Biochemist: The target is aminopeptidase N from Mycobacteriales, possibly just one domain of it: MQRDPTAAGKRHAAQARAARPQFVVKDEAFTTVVEDDTLANATGRAMIAGIAAPGQGELLKPFARRYFQAIPGVWARRSGEVAQSVVIGLYPHWDISEQGITAAEEFLSDPEVPPALRRLVLEGQAAVQRSLRARNFDADG

The starting binder is a nanobody: QVQLQESGGGLVQAGGSLRLSCAASGSISEFDYSGWYRQAPGKQREFVAISWDKGTDYAGSVKGRFTISRDNAKNTVYLQMNSLEPEDTAVYYCNVFRKFKLYWGQGTQVTVSA

A model of the two together, with the target as the first chain:
């Protein structure tokens, strides 16, 4: 049951690189995840974890809307397992705002969104809605 | 649809300054973000600067020398480029992101002579 140490090391490195708090790093990592159809699923998940590193929400705001632009293509081109990993993993949980909730509603207003993709986006939106309510409750009081 | 027109490029000596402009055909306040990229001959397009509602970021090679800004009344995004170096020579492109689509301008040539 031993894992390949070289593969684990590569995944850790991919995550660490994507975690750097610089727009160019996030841009390259995000683009690779959504456009490189040869990217191994485990590597993609590691990169996604790095992109979404805690405490970087302000830096990540530009990617919240890019997510919705990118995921129809990911869904169409990648295997179901990989596509689900990307759609779930890259959901903009960092964008805890009314604007982020509205962006998801705007995306979902397109009748061509496949039903399974629609469900995954709704799940992400619901998580952000819960986070926003929790944040507003704490701020009020 | 959004149309973008860059201007302000040209030839400048090292150490000089230029200001690039990017005129947009929609209200710039409706964009999620806007930015500048550049492409030198034989190289891939690379990030220069980005601006969104409450933040900016820059490539390390231009930080401290370049400033992105915008003027909503003129629907224009700017890139102020100071202390120019020959390595800054490239075609500069502005972009904006709106309604799930990224729009690019046609580019403007900046040439920095030694």
């Amino acid at each position: 049951m031993q894992r390949d140490p070289t593969a684990a090391g590569k995944r850790h490195a991919a995550q660490a690189r994507a975690a750097r708090p610089q727009f160019v790093v996030k841009d390259e990592a995000f683009t690779t995840v959504v456009e490189d159809d040869t990217l191994a699923n485990a590597t993609g998940r590691a990169m996604i974890a790095g992109i979404a590193a805690p405490g970087q929400g302000e830096l990540l705001k530009p990617f919240a809307r890019r997510y919705f632009q990118a995921i129809p293509g990911v869904w169409a081109r990648r295997s179901g397992e990989v596509a689900q990993s990307v759609v779930i993993g890259l959901y903009p949980h960092w964008d805890i705002s009314e604007q982020g909730i509205t962006a998801a509603e705007e995306f979902l207003s397109d009748p061509e969104v496949p039903p399974a993709l629609r469900r995954l986006v709704l799940e992400g939106q619901a998580a952000v809605q819960r986070s926003l309510r929790a944040r507003n409750f704490d701020a009020d009081g | 649809q959004v149309q973008l027109q860059e201007s302000g490029g040209g030839l400048v000596q090292a150490g000089g300054s230029l200001r690039l402009s990017c005129a947009a055909s929609g209200s710039i306040s409706e964009f999620d973000y806007s930015g500048w990229y550049r492409q030198a001959p034989g190289k891939q397009r690379e990030f220069v600067a980005i601006s969104w509602d409450k933040g900016t970021d820059y490539a390390g090679s231009v930080k401290g020398r370049f400033t992105i800004s915008r003027d909503n009344a003129k629907n224009t995004v700017y890139l102020q480029m100071n202390s120019l170096e020959p390595e800054d020579t490239a075609v500069y492109y502005c972009n904006v992101f709106r309604k799930f689509k990224l729009y690019w301008g046609q580019g403007t040539q900046v040439t920095v002579s030694a």

Numbering runs sequentially along each chain, with no antibody scheme. How does the nanobody sit?

Structural biologist: Every structure and outcome here is computed; none is measured. It lies against a helical surface. Its F47, I50 and D57 gather around the target's F23, while W52 covers the target's E58, L59 and P62. Binder D32 forms a salt bridge with target R65, and binder Y37 hydrogen-bonds to target D27. Binder Y33, F97 and F100 extend the contact along to the target's F107.

Biochemist: In CDR3, F97 rests against the target's R65, R66 and Q69. Does F97M improve binding?

Structural biologist: No, it is predicted to bind worse, with no reliable pose. Methionine may be a poor substitute for a flat ring against those long side chains.

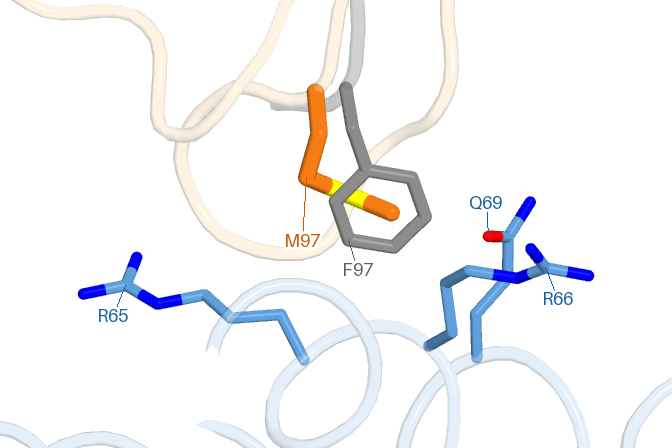
Binder mutation F97M near target R65, R66 and Q69, with the old side chain gray, the new one orange and target residues blue. Dashes in these pictures mark polar contacts in a single prediction; the discussion ignores those that don't recur across predictions.

Biochemist: D57, in CDR2, touches the target's F23 and hydrogen-bonds to its backbone. Does D57E help or hurt?

Structural biologist: It hurts badly in the prediction. The mutant cannot be placed with confidence, so the contacts offer no explanation.

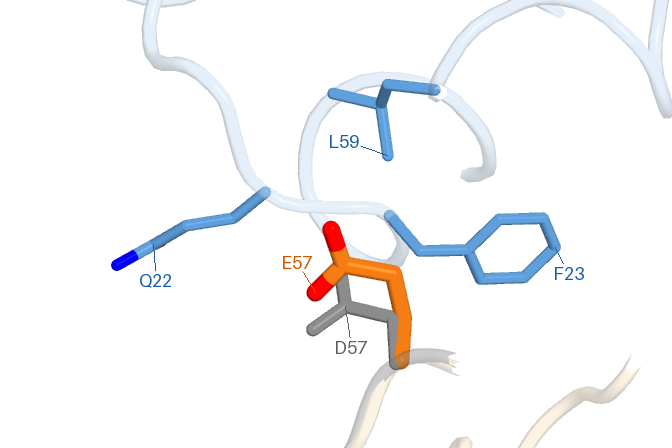
D57E overlaid on the earlier pose, with target Q22, F23 and L59.

Biochemist: K99, in CDR3, only grazes the target's R65 and E106. Is K99A a gain or a loss?

Structural biologist: Seemingly a loss, and its modelled pose is uncertain. Such faint contacts hardly explain that, though the lysine's charge might complement E106.

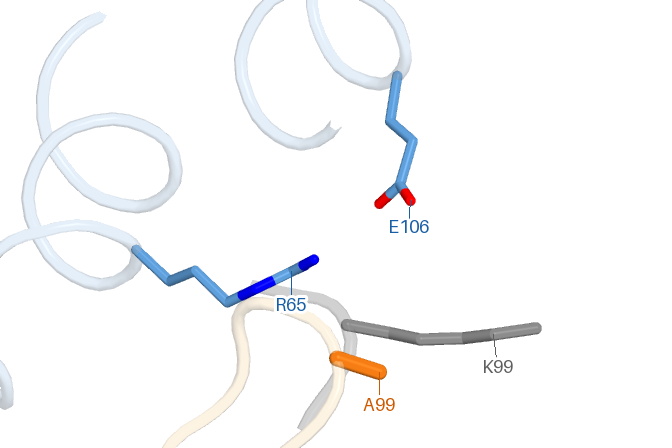
K99A beside target R65 and E106.

Biochemist: Its neighbor F100 lies against the target's F68, Q69, E106 and F107. Which binds more tightly, F100L or the incumbent?

Structural biologist: The incumbent, still the starting design, is expected to. Leucine yields no dependable pose in this setting, leaving the cause unclear.

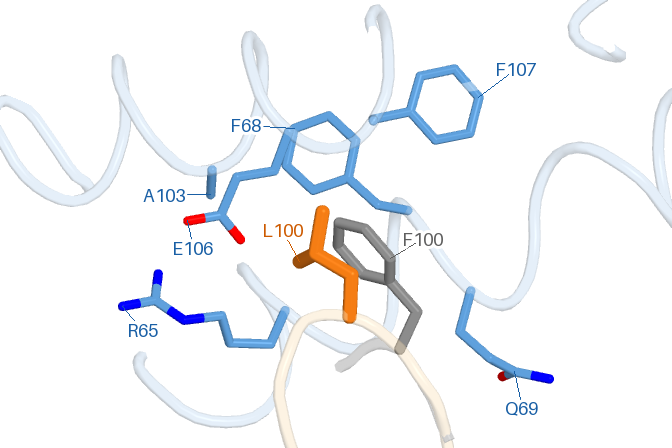
F100L among target F68, Q69, E106 and F107.

Biochemist: Is binding diminished if that same ring is replaced through F100P?

Structural biologist: Yes, predicted binding drops sharply, and no convincing pose emerges. Proline probably reaches too little of the patch and may distort the loop.

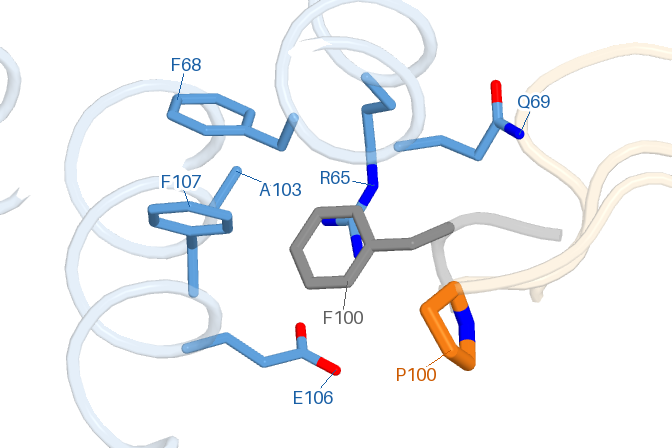
F100P overlaid on the earlier pose, with target F68, Q69, E106 and F107.

Biochemist: G55, in CDR2, just brushes the target's E58. Does G55R make it bind better?

Structural biologist: Yes, predicted binding goes up, and this mutant becomes the incumbent. Arginine lies against E58 and forms a salt bridge with it, while binder W52 loses its hydrogen bond to that side chain. Added surface and complementary charge presumably outweigh the loss.

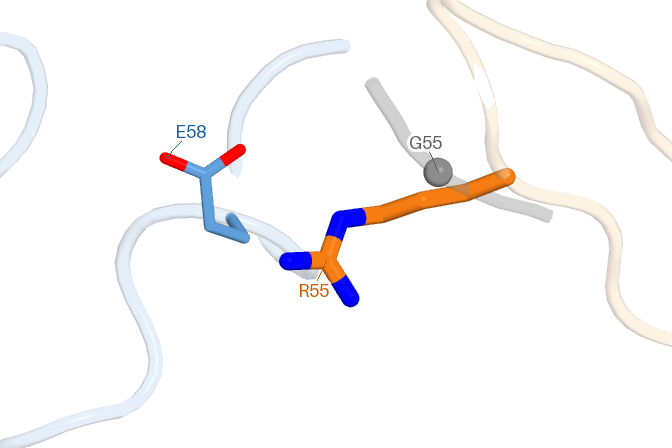
G55R beside target E58.

Biochemist: With R55 in place, F100 touches the target's A103 as well as F68, Q69, E106 and F107. Does F100K hurt or help?

Structural biologist: It hurts, as modelled. Lysine makes a salt bridge with E106, touches A103 and hydrogen-bonds to its backbone, but leaves F68 and F107. Those polar gains apparently cannot repay the lost hydrophobic contact.

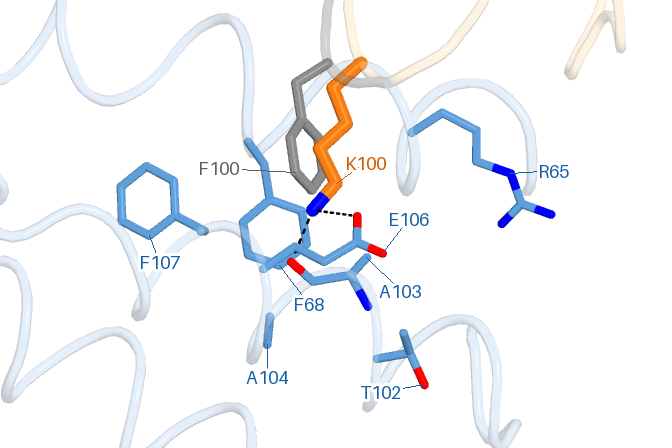
F100K among target F68, A103, E106 and F107.

Biochemist: And F100L at that patch, now alongside R55: gain or loss?

Structural biologist: A predicted gain, so L100 is carried forward. Leucine gives up Q69 and A103 but keeps F68, E106 and F107, plausibly preserving the hydrophobic contact that matters. The same mutation lost in the starting design; perhaps R55 steadies the complex enough to accommodate it.

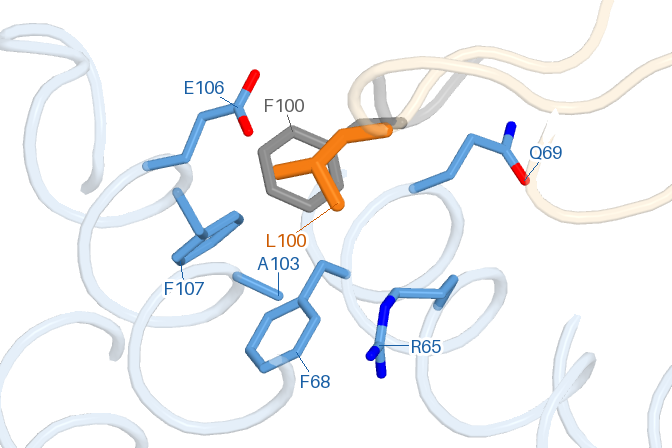
F100L among target F68, Q69, A103, E106 and F107.

Biochemist: D57 still touches the target's F23 and bonds to its backbone. How does D57M compare with the incumbent?

Structural biologist: The incumbent should bind far more tightly. The mutant has no trustworthy pose; losing the acidic group may be the cost.

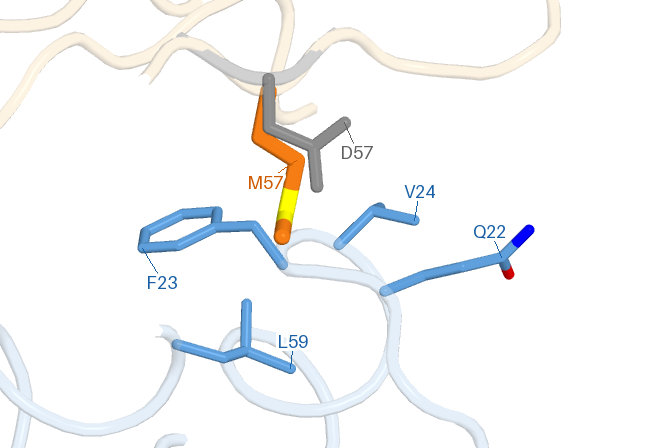
D57M overlaid on the earlier pose, with target Q22, F23, V24 and L59.

Biochemist: R55 now leans on the target's E58 without the salt bridge. Does R55H diminish binding?

Structural biologist: No, computed binding is about the same, and arginine stays. Histidine also rests on E58 and hydrogen-bonds to it, which suggests a full positive charge is not essential here.

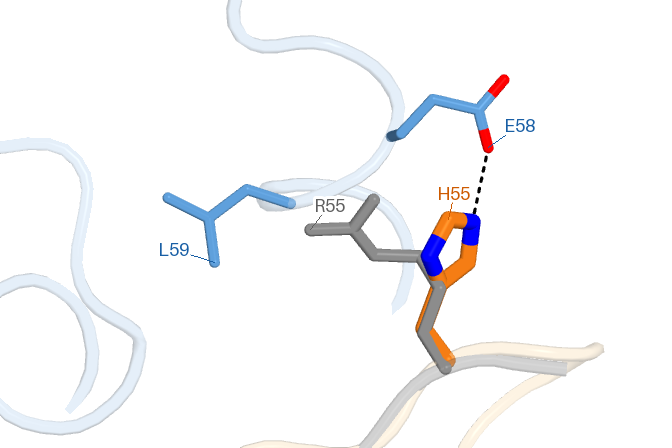
R55H near target E58 and L59.

Biochemist: Back to D57, against the target's F23 and its backbone. Does D57V improve binding?

Structural biologist: No, it is predicted to bind much worse, and its placement is unreliable. Like methionine, valine removes the carboxylate, so hydrophobicity alone seems insufficient beside F23.

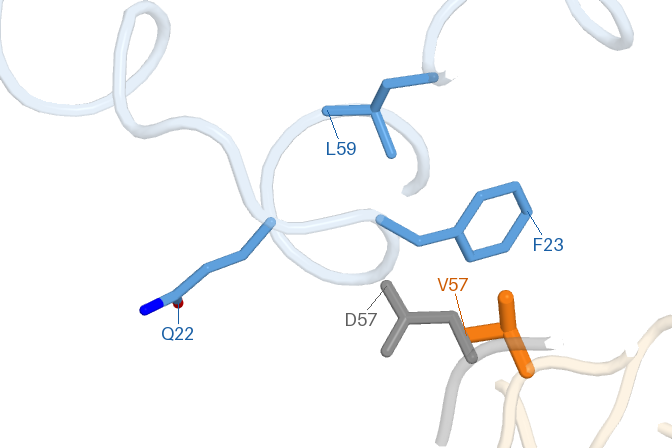
D57V near target Q22, F23 and L59.

Biochemist: Does D57E at that same contact help or hurt, now that R55 and L100 are present?

Structural biologist: It helps greatly in the prediction, making this the new incumbent. Glutamate loses the backbone hydrogen bond but touches both F23 and L59, and binder R55 now rests on L59 too. Extra reach with the charge retained may be the benefit. Since D57E fared so badly in the starting design, it evidently depends on one or both earlier mutations.

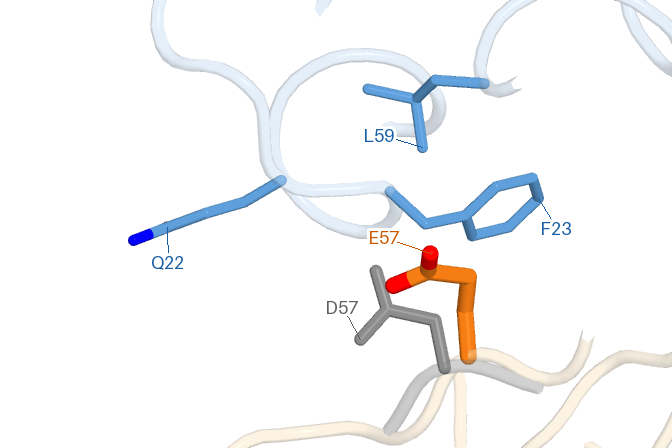
D57E with target Q22, F23 and L59.

Biochemist: L100 sits against the target's F68, E106 and F107. Is L100Q a gain or a loss?

Structural biologist: A large predicted loss. Glutamine still touches F68 and F107 and hydrogen-bonds to the backbone of A103, but leaves E106. As with lysine, a polar tip seems ill suited to this aromatic patch.

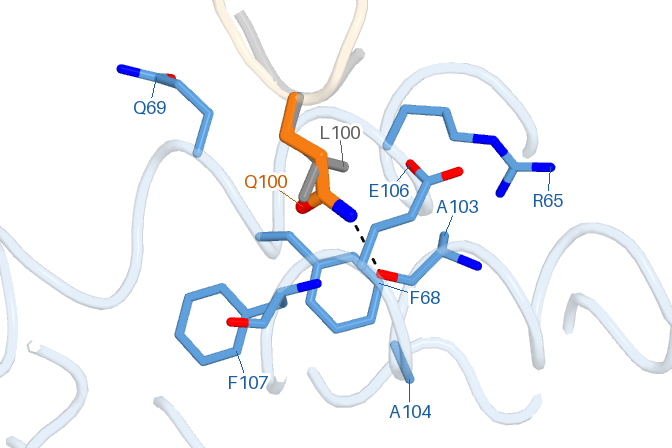
L100Q among target F68, A103, E106 and F107.

Biochemist: In CDR1, Y33 covers the target's P62 and R66. Which binds more tightly, Y33S or the incumbent?

Structural biologist: The incumbent, by a wide predicted margin. The mutant's pose is unresolved, but serine is probably too small to replace the ring's contact.

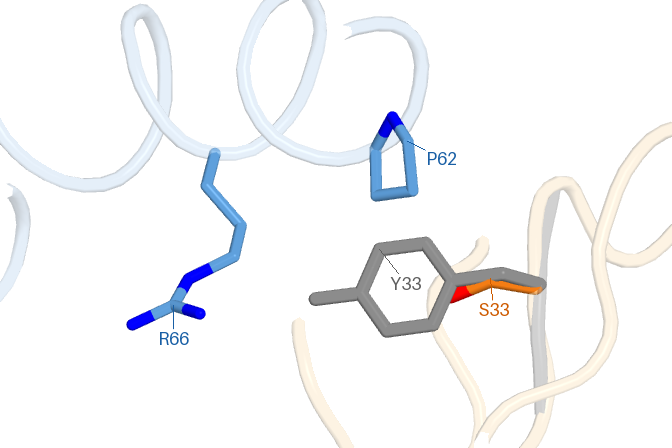
Y33S overlaid on the earlier pose, with target P62 and R66.

Biochemist: W52, in CDR2, now spans the target's F23, L59, K61 and P62 and hydrogen-bonds to the backbone of E58. Does W52Q diminish binding?

Structural biologist: Yes, severely, according to the prediction, and no firm pose remains. Glutamine can donate a hydrogen bond but likely cannot replace the broad indole surface.

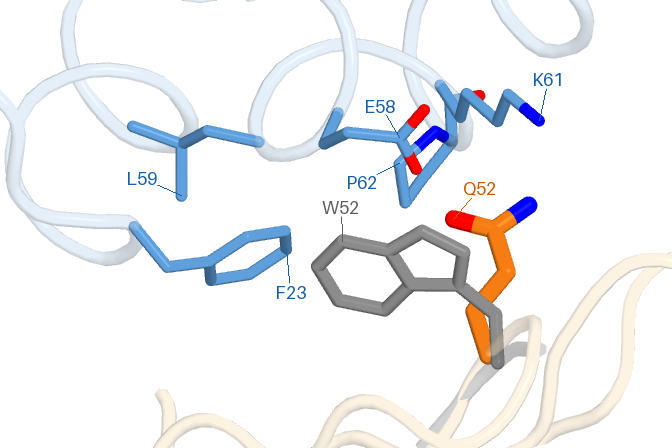
W52Q overlaid on the earlier pose, with target F23, E58, L59, K61 and P62.

Biochemist: Nearby, I50 nestles against the target's F23 and P62. Does I50Q bind better?

Structural biologist: No, expected binding falls steeply, without a credible pose. An amide between two nonpolar rings would probably shed water and find no bonding partner.

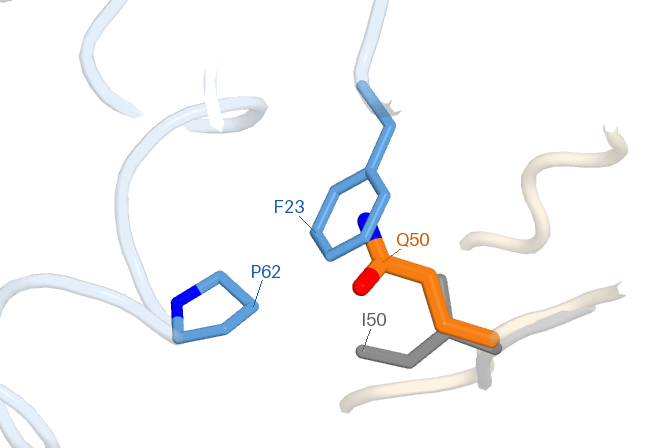
I50Q overlaid on the earlier pose, with target F23 and P62.

Biochemist: R55's contact in the incumbent is the target's L59. Does R55K help or hurt?

Structural biologist: It hurts predicted binding. Lysine leaves L59 and only skims E58. The charge is unchanged, so arginine's reach and flat end may be what count.

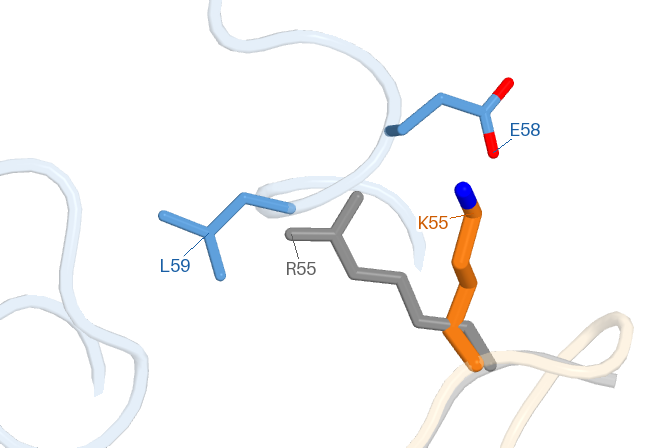
R55K near target E58 and L59.

Biochemist: And replacing that arginine on L59 through R55N: gain or loss?

Structural biologist: A loss, as computed. Asparagine hydrogen-bonds to E58 but misses L59, and binder W52 loses contact with the target's F23. A hydrogen bond apparently cannot make up for the reduced packing.

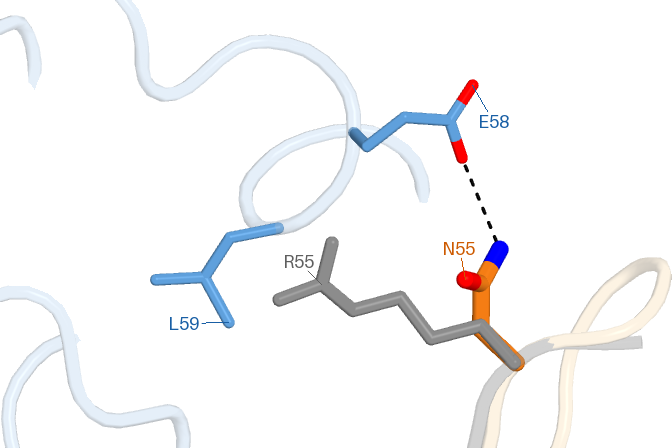
R55N near target E58 and L59.

Biochemist: Which design comes out best overall?

Structural biologist: The one with G55R, D57E and F100L. It is predicted to bind far better than the start, with a confidently modelled interface that also includes a salt bridge from binder D53 to target K61. Its sequence is: QVQLQESGGGLVQAGGSLRLSCAASGSISEFDYSGWYRQAPGKQREFVAISWDKRTEYAGSVKGRFTISRDNAKNTVYLQMNSLEPEDTAVYYCNVFRKLKLYWGQGTQVTVSA

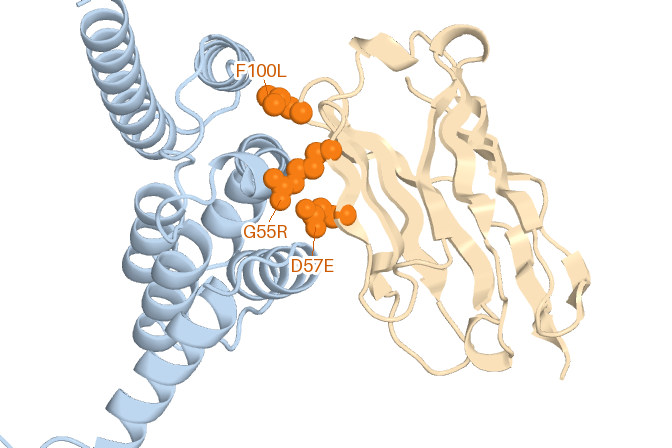
The whole final complex, with the target pale blue, the binder pale orange and side chains that differ from the start as orange spheres.

Biochemist: So what does this target want from a binder?

Structural biologist: The predictions favor hydrophobic cover for the target's F23, L59 and P62, supplied by the binder's I50 and W52, and aromatic rings at binder positions 33 and 97 along the stretch from target P62 to Q69. Binder position 100 suits a nonpolar side chain against target F68 and F107, with leucine preferred once R55 is present.

At binder position 57 they favor an acid, with glutamate best alongside R55 and L100. At 55 they favor arginine, which ends up against target L59; histidine matches it before E57 arrives. K99 seems worth keeping. Binder F47, Y37, D32 and D53 also contact the target, though no mutant tests them.

They disfavor shrinking the ring at 33, polar replacements at 50, 52 or 100, proline at 100, methionine at 97, methionine or valine at 57, and lysine or asparagine at 55. A new hydrogen bond or salt bridge tends not to repay lost packing, and a mutation's predicted effect can reverse once other positions change.